User: The target is a response regulatory domain-containing protein from Flavobacterium.

Target sequence: MPVRHVFIVDDDPIAVMIMKRLIAKSDFHPSPMPFENGLTVLNHLKGIYTPADQYVIFLDINMPVMNGWEFLDAITDFADTGNTIVFLVTSSTDEADRVRSEQYSLVARYLSKPVSVAALEELKGSVQ

Starting nanobody, numbered sequentially: EVQLVESGGGLVQAGGSLRLSCVASGISISDSIMAWYRQPPGNERDWVATIGEDMILYADSVKGRFTVSRDNAKNTLYLQMNSLEPEDTATYYCWDYESNIWGQGTLVTVSS

Co-folded model of the target and the binder:
Amino acid sequence: MPVRHVFIVDDDPIAVMIMKRLIAKSDFHPSPMPFENGLTVLNHLKGIYTPADQYVIFLDINMPVMNGWEFLDAITDFADTGNTIVFLVTSSTDEADRVRSEQYSLVARYLSKPVSVAALEELKGSVQ
Amino acid sequence: EVQLVESGGGLVQAGGSLRLSCVASGISISDSIMAWYRQPPGNERDWVATIGEDMILYADSVKGRFTVSRDNAKNTLYLQMNSLEPEDTATYYCWDYESNIWGQGTLVTVSS
Repeated sequence: MPVRHVFIVDDDPIAVMIMKRLIAKSDFHPSPMPFENGLTVLNHLKGIYTPADQYVIFLDINMPVMNGWEFLDAITDFADTGNTIVFLVTSSTDEADRVRSEQYSLVARYLSKPVSVAALEELKGSVQ
Repeated sequence: EVQLVESGGGLVQAGGSLRLSCVASGISISDSIMAWYRQPPGNERDWVATIGEDMILYADSVKGRFTVSRDNAKNTLYLQMNSLEPEDTATYYCWDYESNIWGQGTLVTVSS
């Protein structure tokens, strides 16, 4: 039975609290794991990544140490669209960021904060 | 219709205490993500604290002095403010994440 990992990657503890609430209310996953920047989640993912498991990553763009773009670039070397999906969740209003996100096959959605329960329910349907 | 109504503001001397109340109607505050913000005179609105289901977060400037709590039976969010300083002078607002509704605010003045 494949394991599904859900990661929340955001340096803002309020944003993490909100996303945990939304994931719980939508019944998306029972135990999402938070990370405070791209480097911490990258190191974790490199240690546990297997093609047999599934990975859903809620990823903020603007973070210290390693931002969302740098994280996406780093995982392109080993993560596969068959078992890994990224949802960008950001307060950015810059259209260039939306256009840039389209260059990444791993990115299925670009979501503007604030995110709603209804949005999470729609995403849940899209990942099975 | 969702409404949030703050009360409990007033004039207090430095070192004193106040408890602010935020009474909600049109929503249940049980397990909601709610926050306190404050707007000092002539300045932008600053974050004070956020309460969620299993976590409470505070701004560094208020840690150890301010406590957020809620009473689900009264549908009321509280901010207990102790060891008040003149820099705490502001209009205090409560906010509900899911409805994105703000209260009208209650003024706290801390005199030296």

Expert: Every structure and outcome here is computed, not measured, and reflects how a prediction model judges the interface.

User: What happens with S32R in the nanobody's CDR1 and M55I in its CDR2?

Expert: The starting design has no reliable pose, so neither Ser32 nor Met55 has known contacts. The variant underperforms in silico. It also lacks a dependable placement, leaving no contacts to explain the result, and both mutations are dropped.

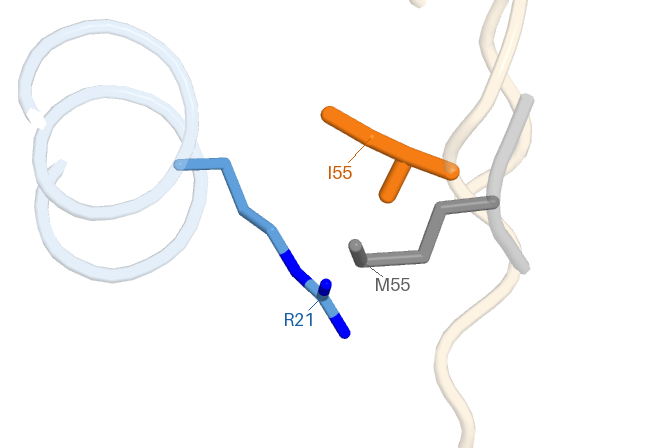
M55I near target Arg21, with the old binder laid onto the new pose; close-ups show old side chains in gray, new ones in orange and target residues in blue. In every panel, a dashed line is a polar contact in that particular model; the text follows the consensus of the predictions, so the two can differ.

User: What about M55E with I56T, both in CDR2?

Expert: Again, the old residues have no established contacts. The predicted effect is positive, and this becomes the working design. Glu55 rests against target Met17, which Thr56 just brushes. Two more polar side chains may suit a partly exposed edge of the interface, though their contributions can't be separated.

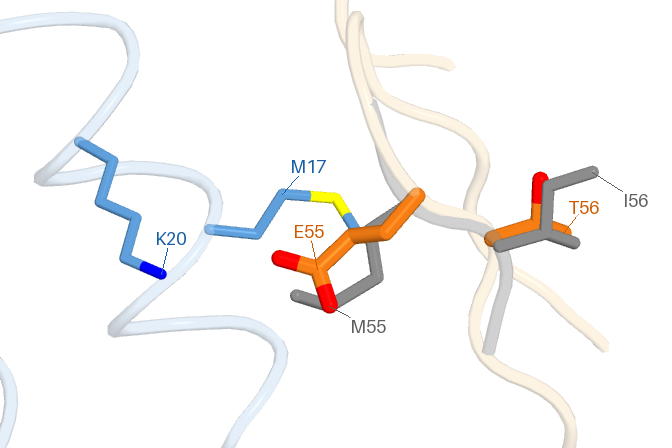
M55E and I56T with target Met17 and Lys20.

User: In CDR3, Asn100 makes no lasting contact with the target. How does N100Q fare?

Expert: It brings a predicted gain and is kept. Gln100 lies against target Pro114, in a loop. Glutamine has the same amide as asparagine but one more methylene, which probably supplies the reach.

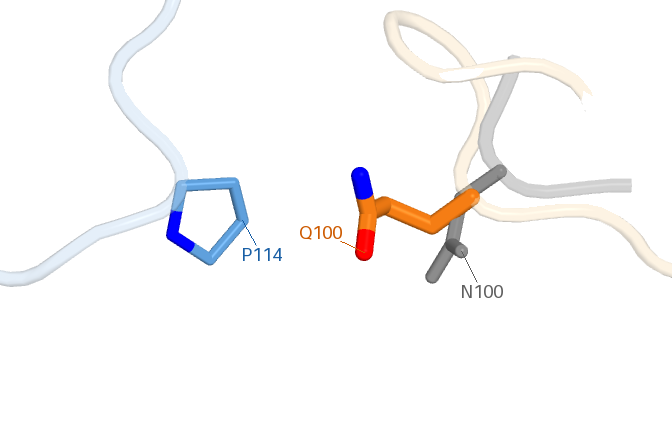
N100Q with target Pro114.

User: And E98S, also in CDR3?

Expert: Glu98 grazes the target's Arg21, Lys25 and Val117. The variant is less likely to bind, by the model, so Glu98 stays. Serine makes no consistent contact. A long acidic side chain near two basic residues plausibly offers attraction even when it hardly touches them.

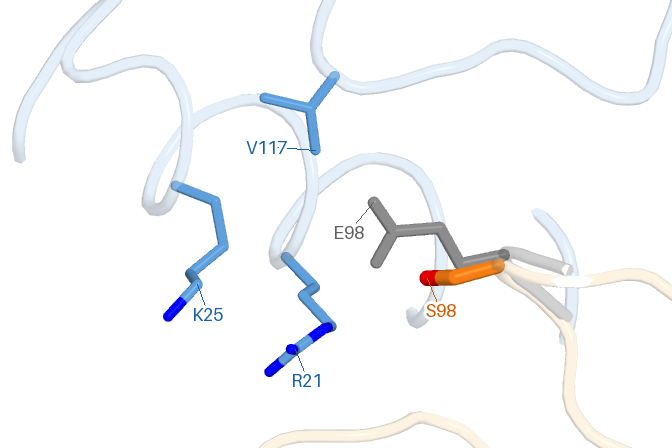
E98S with target Arg21, Lys25 and Val117.

User: Suppose E98S is combined with L57Y in CDR2.

Expert: Besides Glu98's light contacts, that alters Leu57, which sits against Pro13, Ile14 and Met17 on a target helix. The result is a large predicted loss. Tyr57 touches the same three residues, Ser98 is out of contact, and binder Asp31 loses its salt bridge to target Arg21. Since E98S alone costs less, the bulkier tyrosine probably fits this patch less well than leucine.

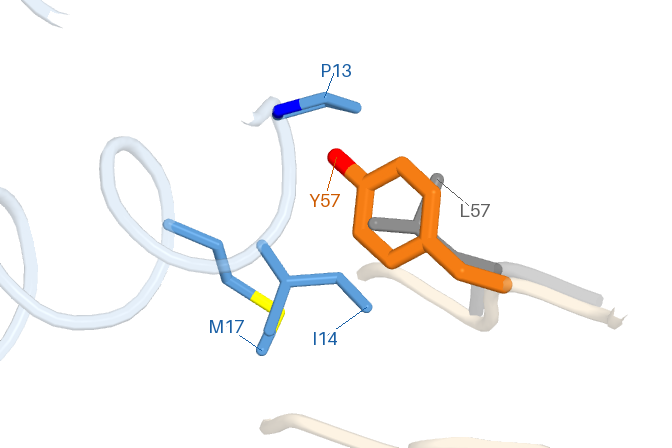
L57Y with target Pro13, Ile14 and Met17.

User: What do L57R and Q100D do together?

Expert: Leu57 covers that same helical patch, and Gln100 meets target Pro114. The variant underperforms badly in silico, and the model can no longer place it with confidence. Both mutations put charges against nonpolar surface, a likely cost, but either could be responsible.

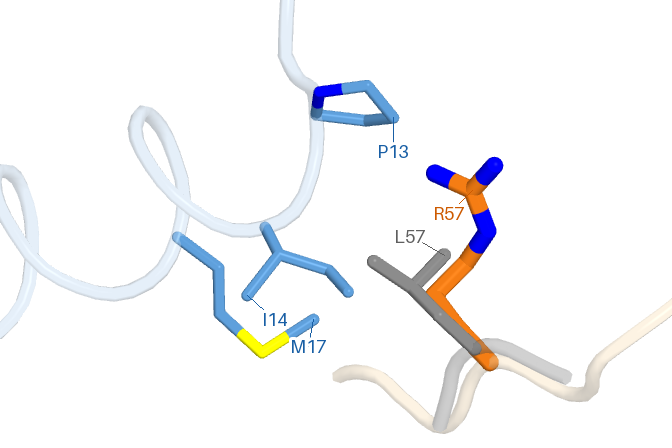
L57R with target Pro13, Ile14 and Met17.

User: How about I51S and E53P in CDR2?

Expert: Ile51 only skims target Met17, and Glu53 has no stable contact. This pair outperforms the working design in silico and is carried forward. Ser51 still skims Met17, while Pro53 now leans on target Arg21. Proline may stiffen the loop and offer a nonpolar face to the arginine's long stem, though serine could contribute too.

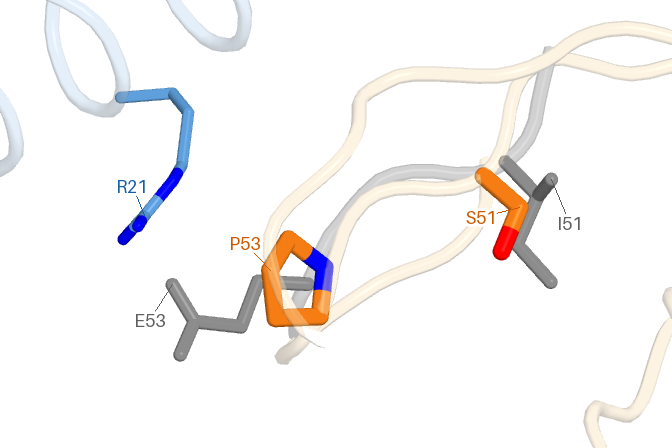
E53P and I51S with target Arg21.

User: Neither Ser32 in CDR1 nor Ser99 in CDR3 holds a contact. What follows from S32R with S99E?

Expert: The model rates this variant more likely to bind, so both mutations join the working design. The contacts don't readily explain why: Arg32 sits near target Lys25, a like charge, and Glu99 makes no regular contact. Binder Asp31 does give up its salt bridge to target Arg21 and settles against Lys25, so the benefit may be indirect.

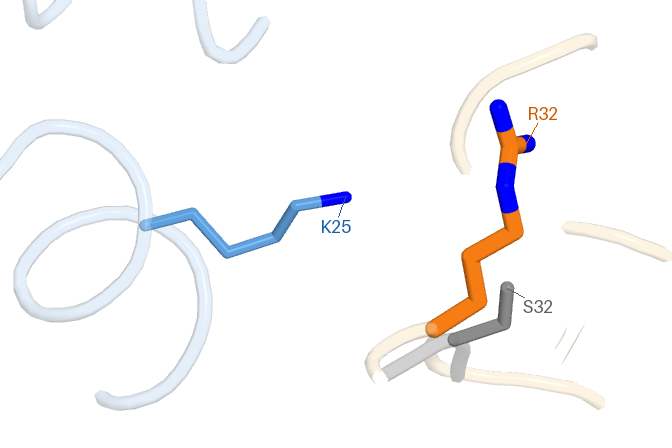
S32R with target Lys25.

User: What does Y97E do in CDR3?

Expert: Tyr97 nestles against the target's Ile18, Leu22, Pro114 and Val115, and hydrogen-bonds to the Val115 backbone. The predicted effect is strongly negative. Glu97 retains only the Ile18 contact. Binder Asp31 leaves target Lys25, and both it and Glu98 form salt bridges with target Arg21, but these apparently can't make up for removing a ring from a hydrophobic site.

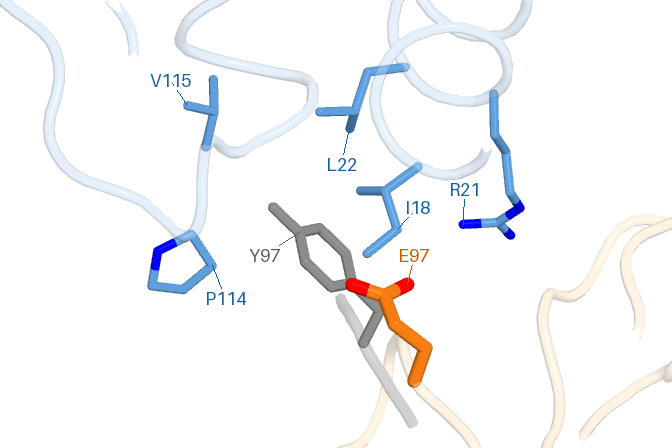
Y97E with target Ile18, Arg21, Leu22, Pro114 and Val115.

User: And Y97F, paired with S28D in CDR1?

Expert: Tyr97 has those four contacts and its hydrogen bond, while Ser28 has no steady partner. Here the predicted loss is large. Phe97 touches target Ile18 and Pro114 but loses Leu22, Val115 and the hydrogen bond. Binder Asp31 shifts from target Lys25 to Arg21, and binder Pro53 comes off Arg21. The missing hydroxyl is the likelier cause, since Asp28 remains out of contact, but neither mutation is tested alone.

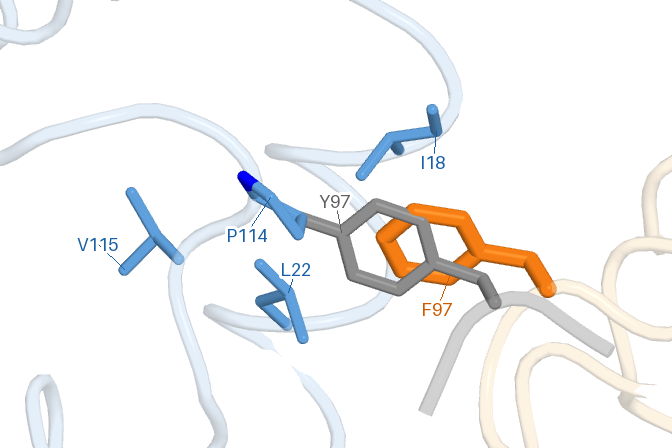
Y97F with target Ile18, Leu22, Pro114 and Val115.

User: What about D31Q in CDR1 with E55I in CDR2?

Expert: Asp31 packs and forms a salt bridge with target Lys25, and makes a backbone hydrogen bond with target Arg21. Glu55 rests on target Met17. By the model, the variant is much less likely to bind, and it has no trustworthy pose. Neutral glutamine can't form the salt bridge, which may matter, though branched Ile55 could also be at fault.

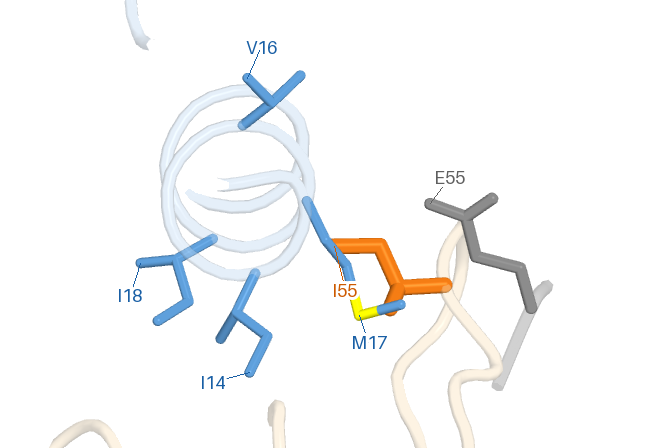
E55I with target Ile14, Val16, Met17 and Ile18, the variant laid onto the earlier design's pose.

User: How do I33P in CDR1 and L57P in CDR2 turn out?

Expert: Ile33 contacts target Met17, Ile18 and Arg21, and Leu57 covers target Pro13, Ile14 and Met17. The outcome is a steep predicted loss, with no convincing pose. Proline shortens each hydrophobic side chain and removes a backbone NH, so both packing and local structure may suffer.

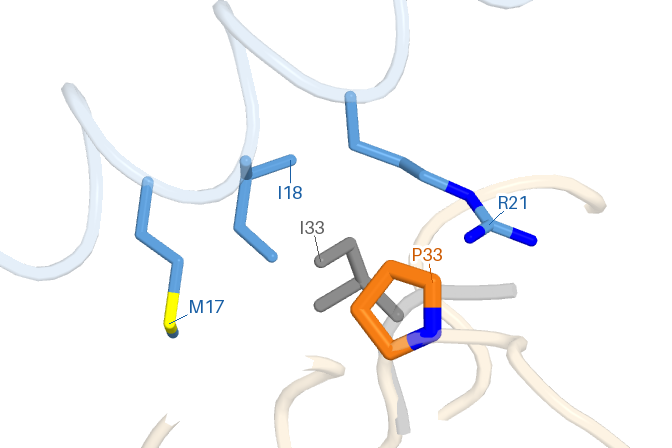
I33P with target Met17, Ile18 and Arg21.

User: What happens with T50L in CDR2 and Q100L in CDR3?

Expert: Thr50 touches target Ile14, and Gln100 touches target Pro114. The variant underperforms by a wide margin in silico. Leu50 reaches target Ile14, Met17 and Ile18, and Leu100 keeps Pro114. However, binder Ile33 loses Met17, and binder Asp31 no longer packs against target Lys25. Leu50 may crowd its neighbors, or position 100 may prefer a polar tip.

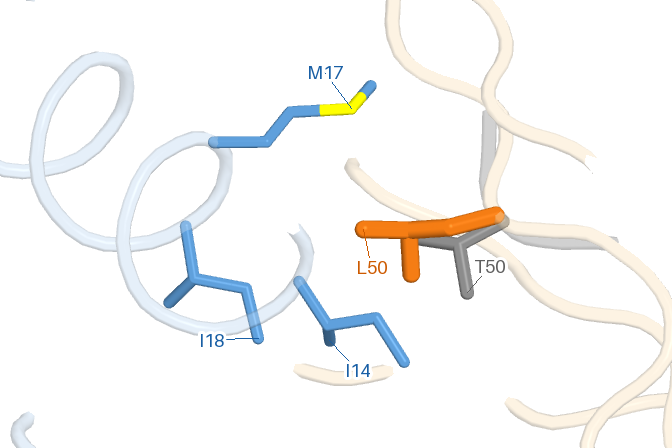
T50L with target Ile14, Met17 and Ile18.

User: And L57K by itself?

Expert: It replaces the leucine lying over target Pro13, Ile14 and Met17. The predicted effect is sharply negative, and the placement becomes uncertain. This single mutation shows that position 57 is sensitive in its own right, probably because the nonpolar patch offers nothing to a charged amine.

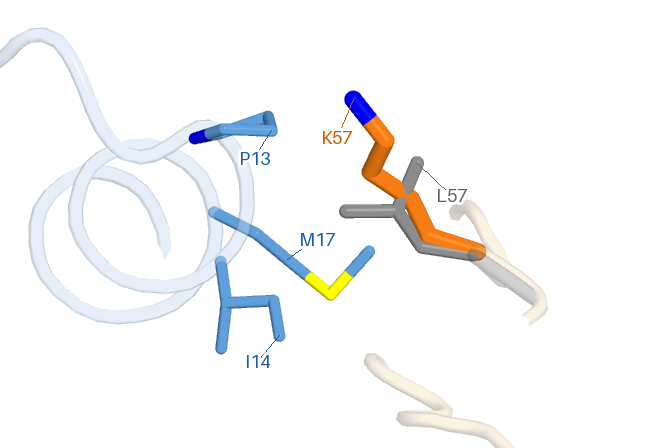
L57K with target Pro13, Ile14 and Met17, the variant laid onto the earlier design's pose.

User: How does S51I with Q100I fare?

Expert: Ser51 lightly touches target Met17, and Gln100 lies on target Pro114. The pair gives a major predicted loss. Ile51 has no lasting contact, while Ile100 keeps Pro114. Binder Tyr97 gains target Ile14 and binder Glu98 pairs with target Arg21, but the binder's Asp31 leaves target Lys25, its Pro53 leaves Arg21, and its Arg32 approaches Arg21's like charge. That rearrangement may be the cost, and either mutation could drive it.

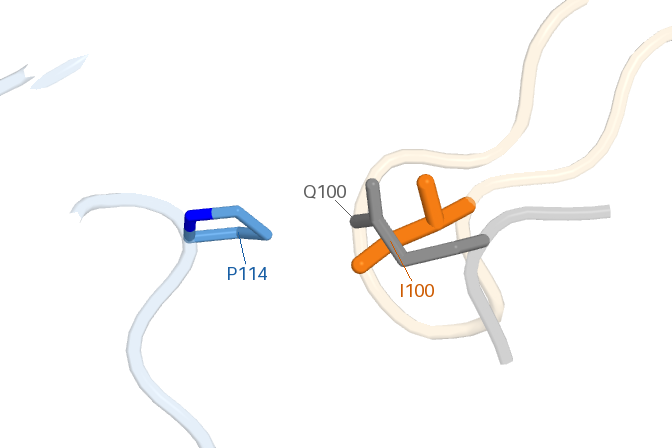
Q100I with target Pro114.

User: What about Y97R?

Expert: Tyr97 spans target Ile18, Leu22, Pro114 and Val115, with its hydrogen bond to the Val115 backbone. Binding is far less likely, by the model, and no reliable pose emerges. Arginine is long and can donate hydrogen bonds, but its charge probably suits this hydrophobic site as poorly as glutamate's.

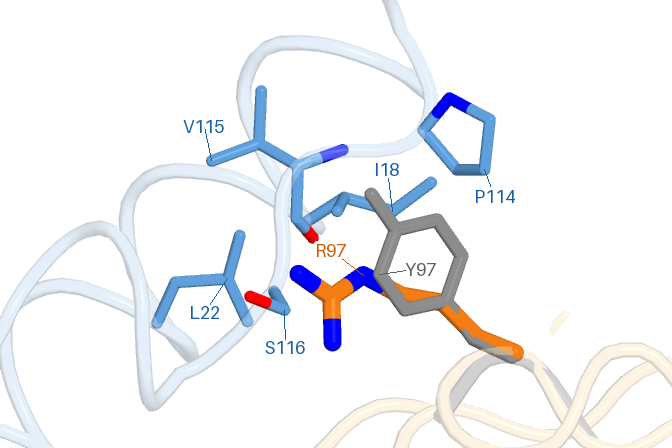
Y97R with target Ile18, Leu22, Pro114, Val115 and Ser116, the variant laid onto the earlier design's pose.

User: And S51I with P53E, restoring both starting residues?

Expert: Ser51 brushes target Met17, and Pro53 leans on target Arg21. The reversal underperforms in silico. Ile51 still brushes Met17, but Glu53 holds no contact. Binder Asp31 loses target Lys25, binder Thr50 loses target Ile14, and the binder's Arg32 and Glu98 both come near Arg21, the latter in a salt bridge. Ser51 and Pro53 together seem to support the surrounding contacts.

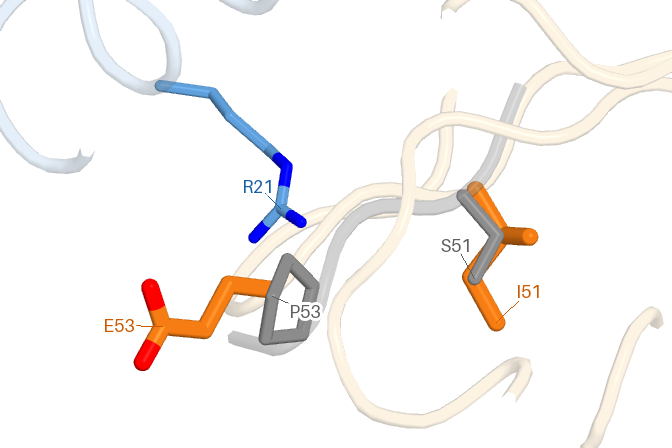
S51I and P53E with target Arg21.

User: Which design comes out best overall?

Expert: The working design, carrying S32R, I51S, E53P, M55E, I56T, S99E and N100Q. It far outperforms the start in silico, and its predicted interface is confident.

Final sequence: EVQLVESGGGLVQAGGSLRLSCVASGISISDRIMAWYRQPPGNERDWVATSGPDETLYADSVKGRFTVSRDNAKNTLYLQMNSLEPEDTATYYCWDYEEQIWGQGTLVTVSS

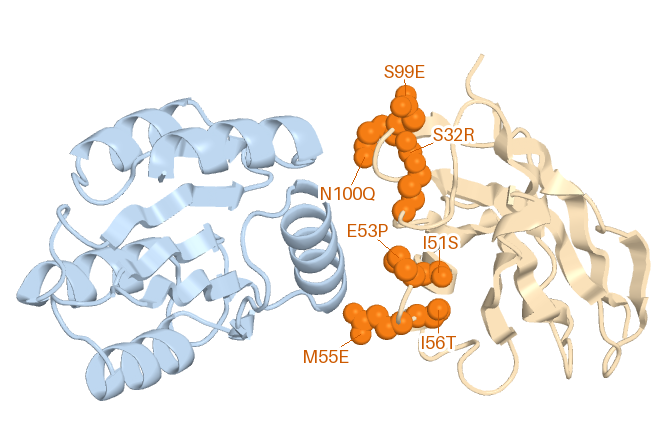
The whole final complex, with the target pale blue, the binder pale orange and side chains that differ from the start as orange spheres.

User: What does this target want from a binder?

Expert: The predictions favor snug nonpolar packing with acidic residues alongside. Binder position 97 needs tyrosine, apparently for both its packing among target Ile18, Leu22, Pro114 and Val115 and its hydrogen bond. Leu57 covers the target's Pro13, Ile14 and Met17, with the binder's Ile33, Thr50, Glu55 and framework Trp47 also meeting that helix.

Binder Asp31 and Glu98 supply negative charge for target Lys25. The model also prefers Ser51 together with Pro53, which rests on target Arg21, and Gln100 for reaching target Pro114.

The predictions argue against charge at binder position 97, lysine at 57 and serine at 98. On the weaker evidence of paired mutations, they also disfavor phenylalanine at 97, tyrosine or arginine at 57, proline at 33 or 57, neutralizing Asp31, and larger or more hydrophobic replacements for Thr50, Ser51, Glu55 or Gln100.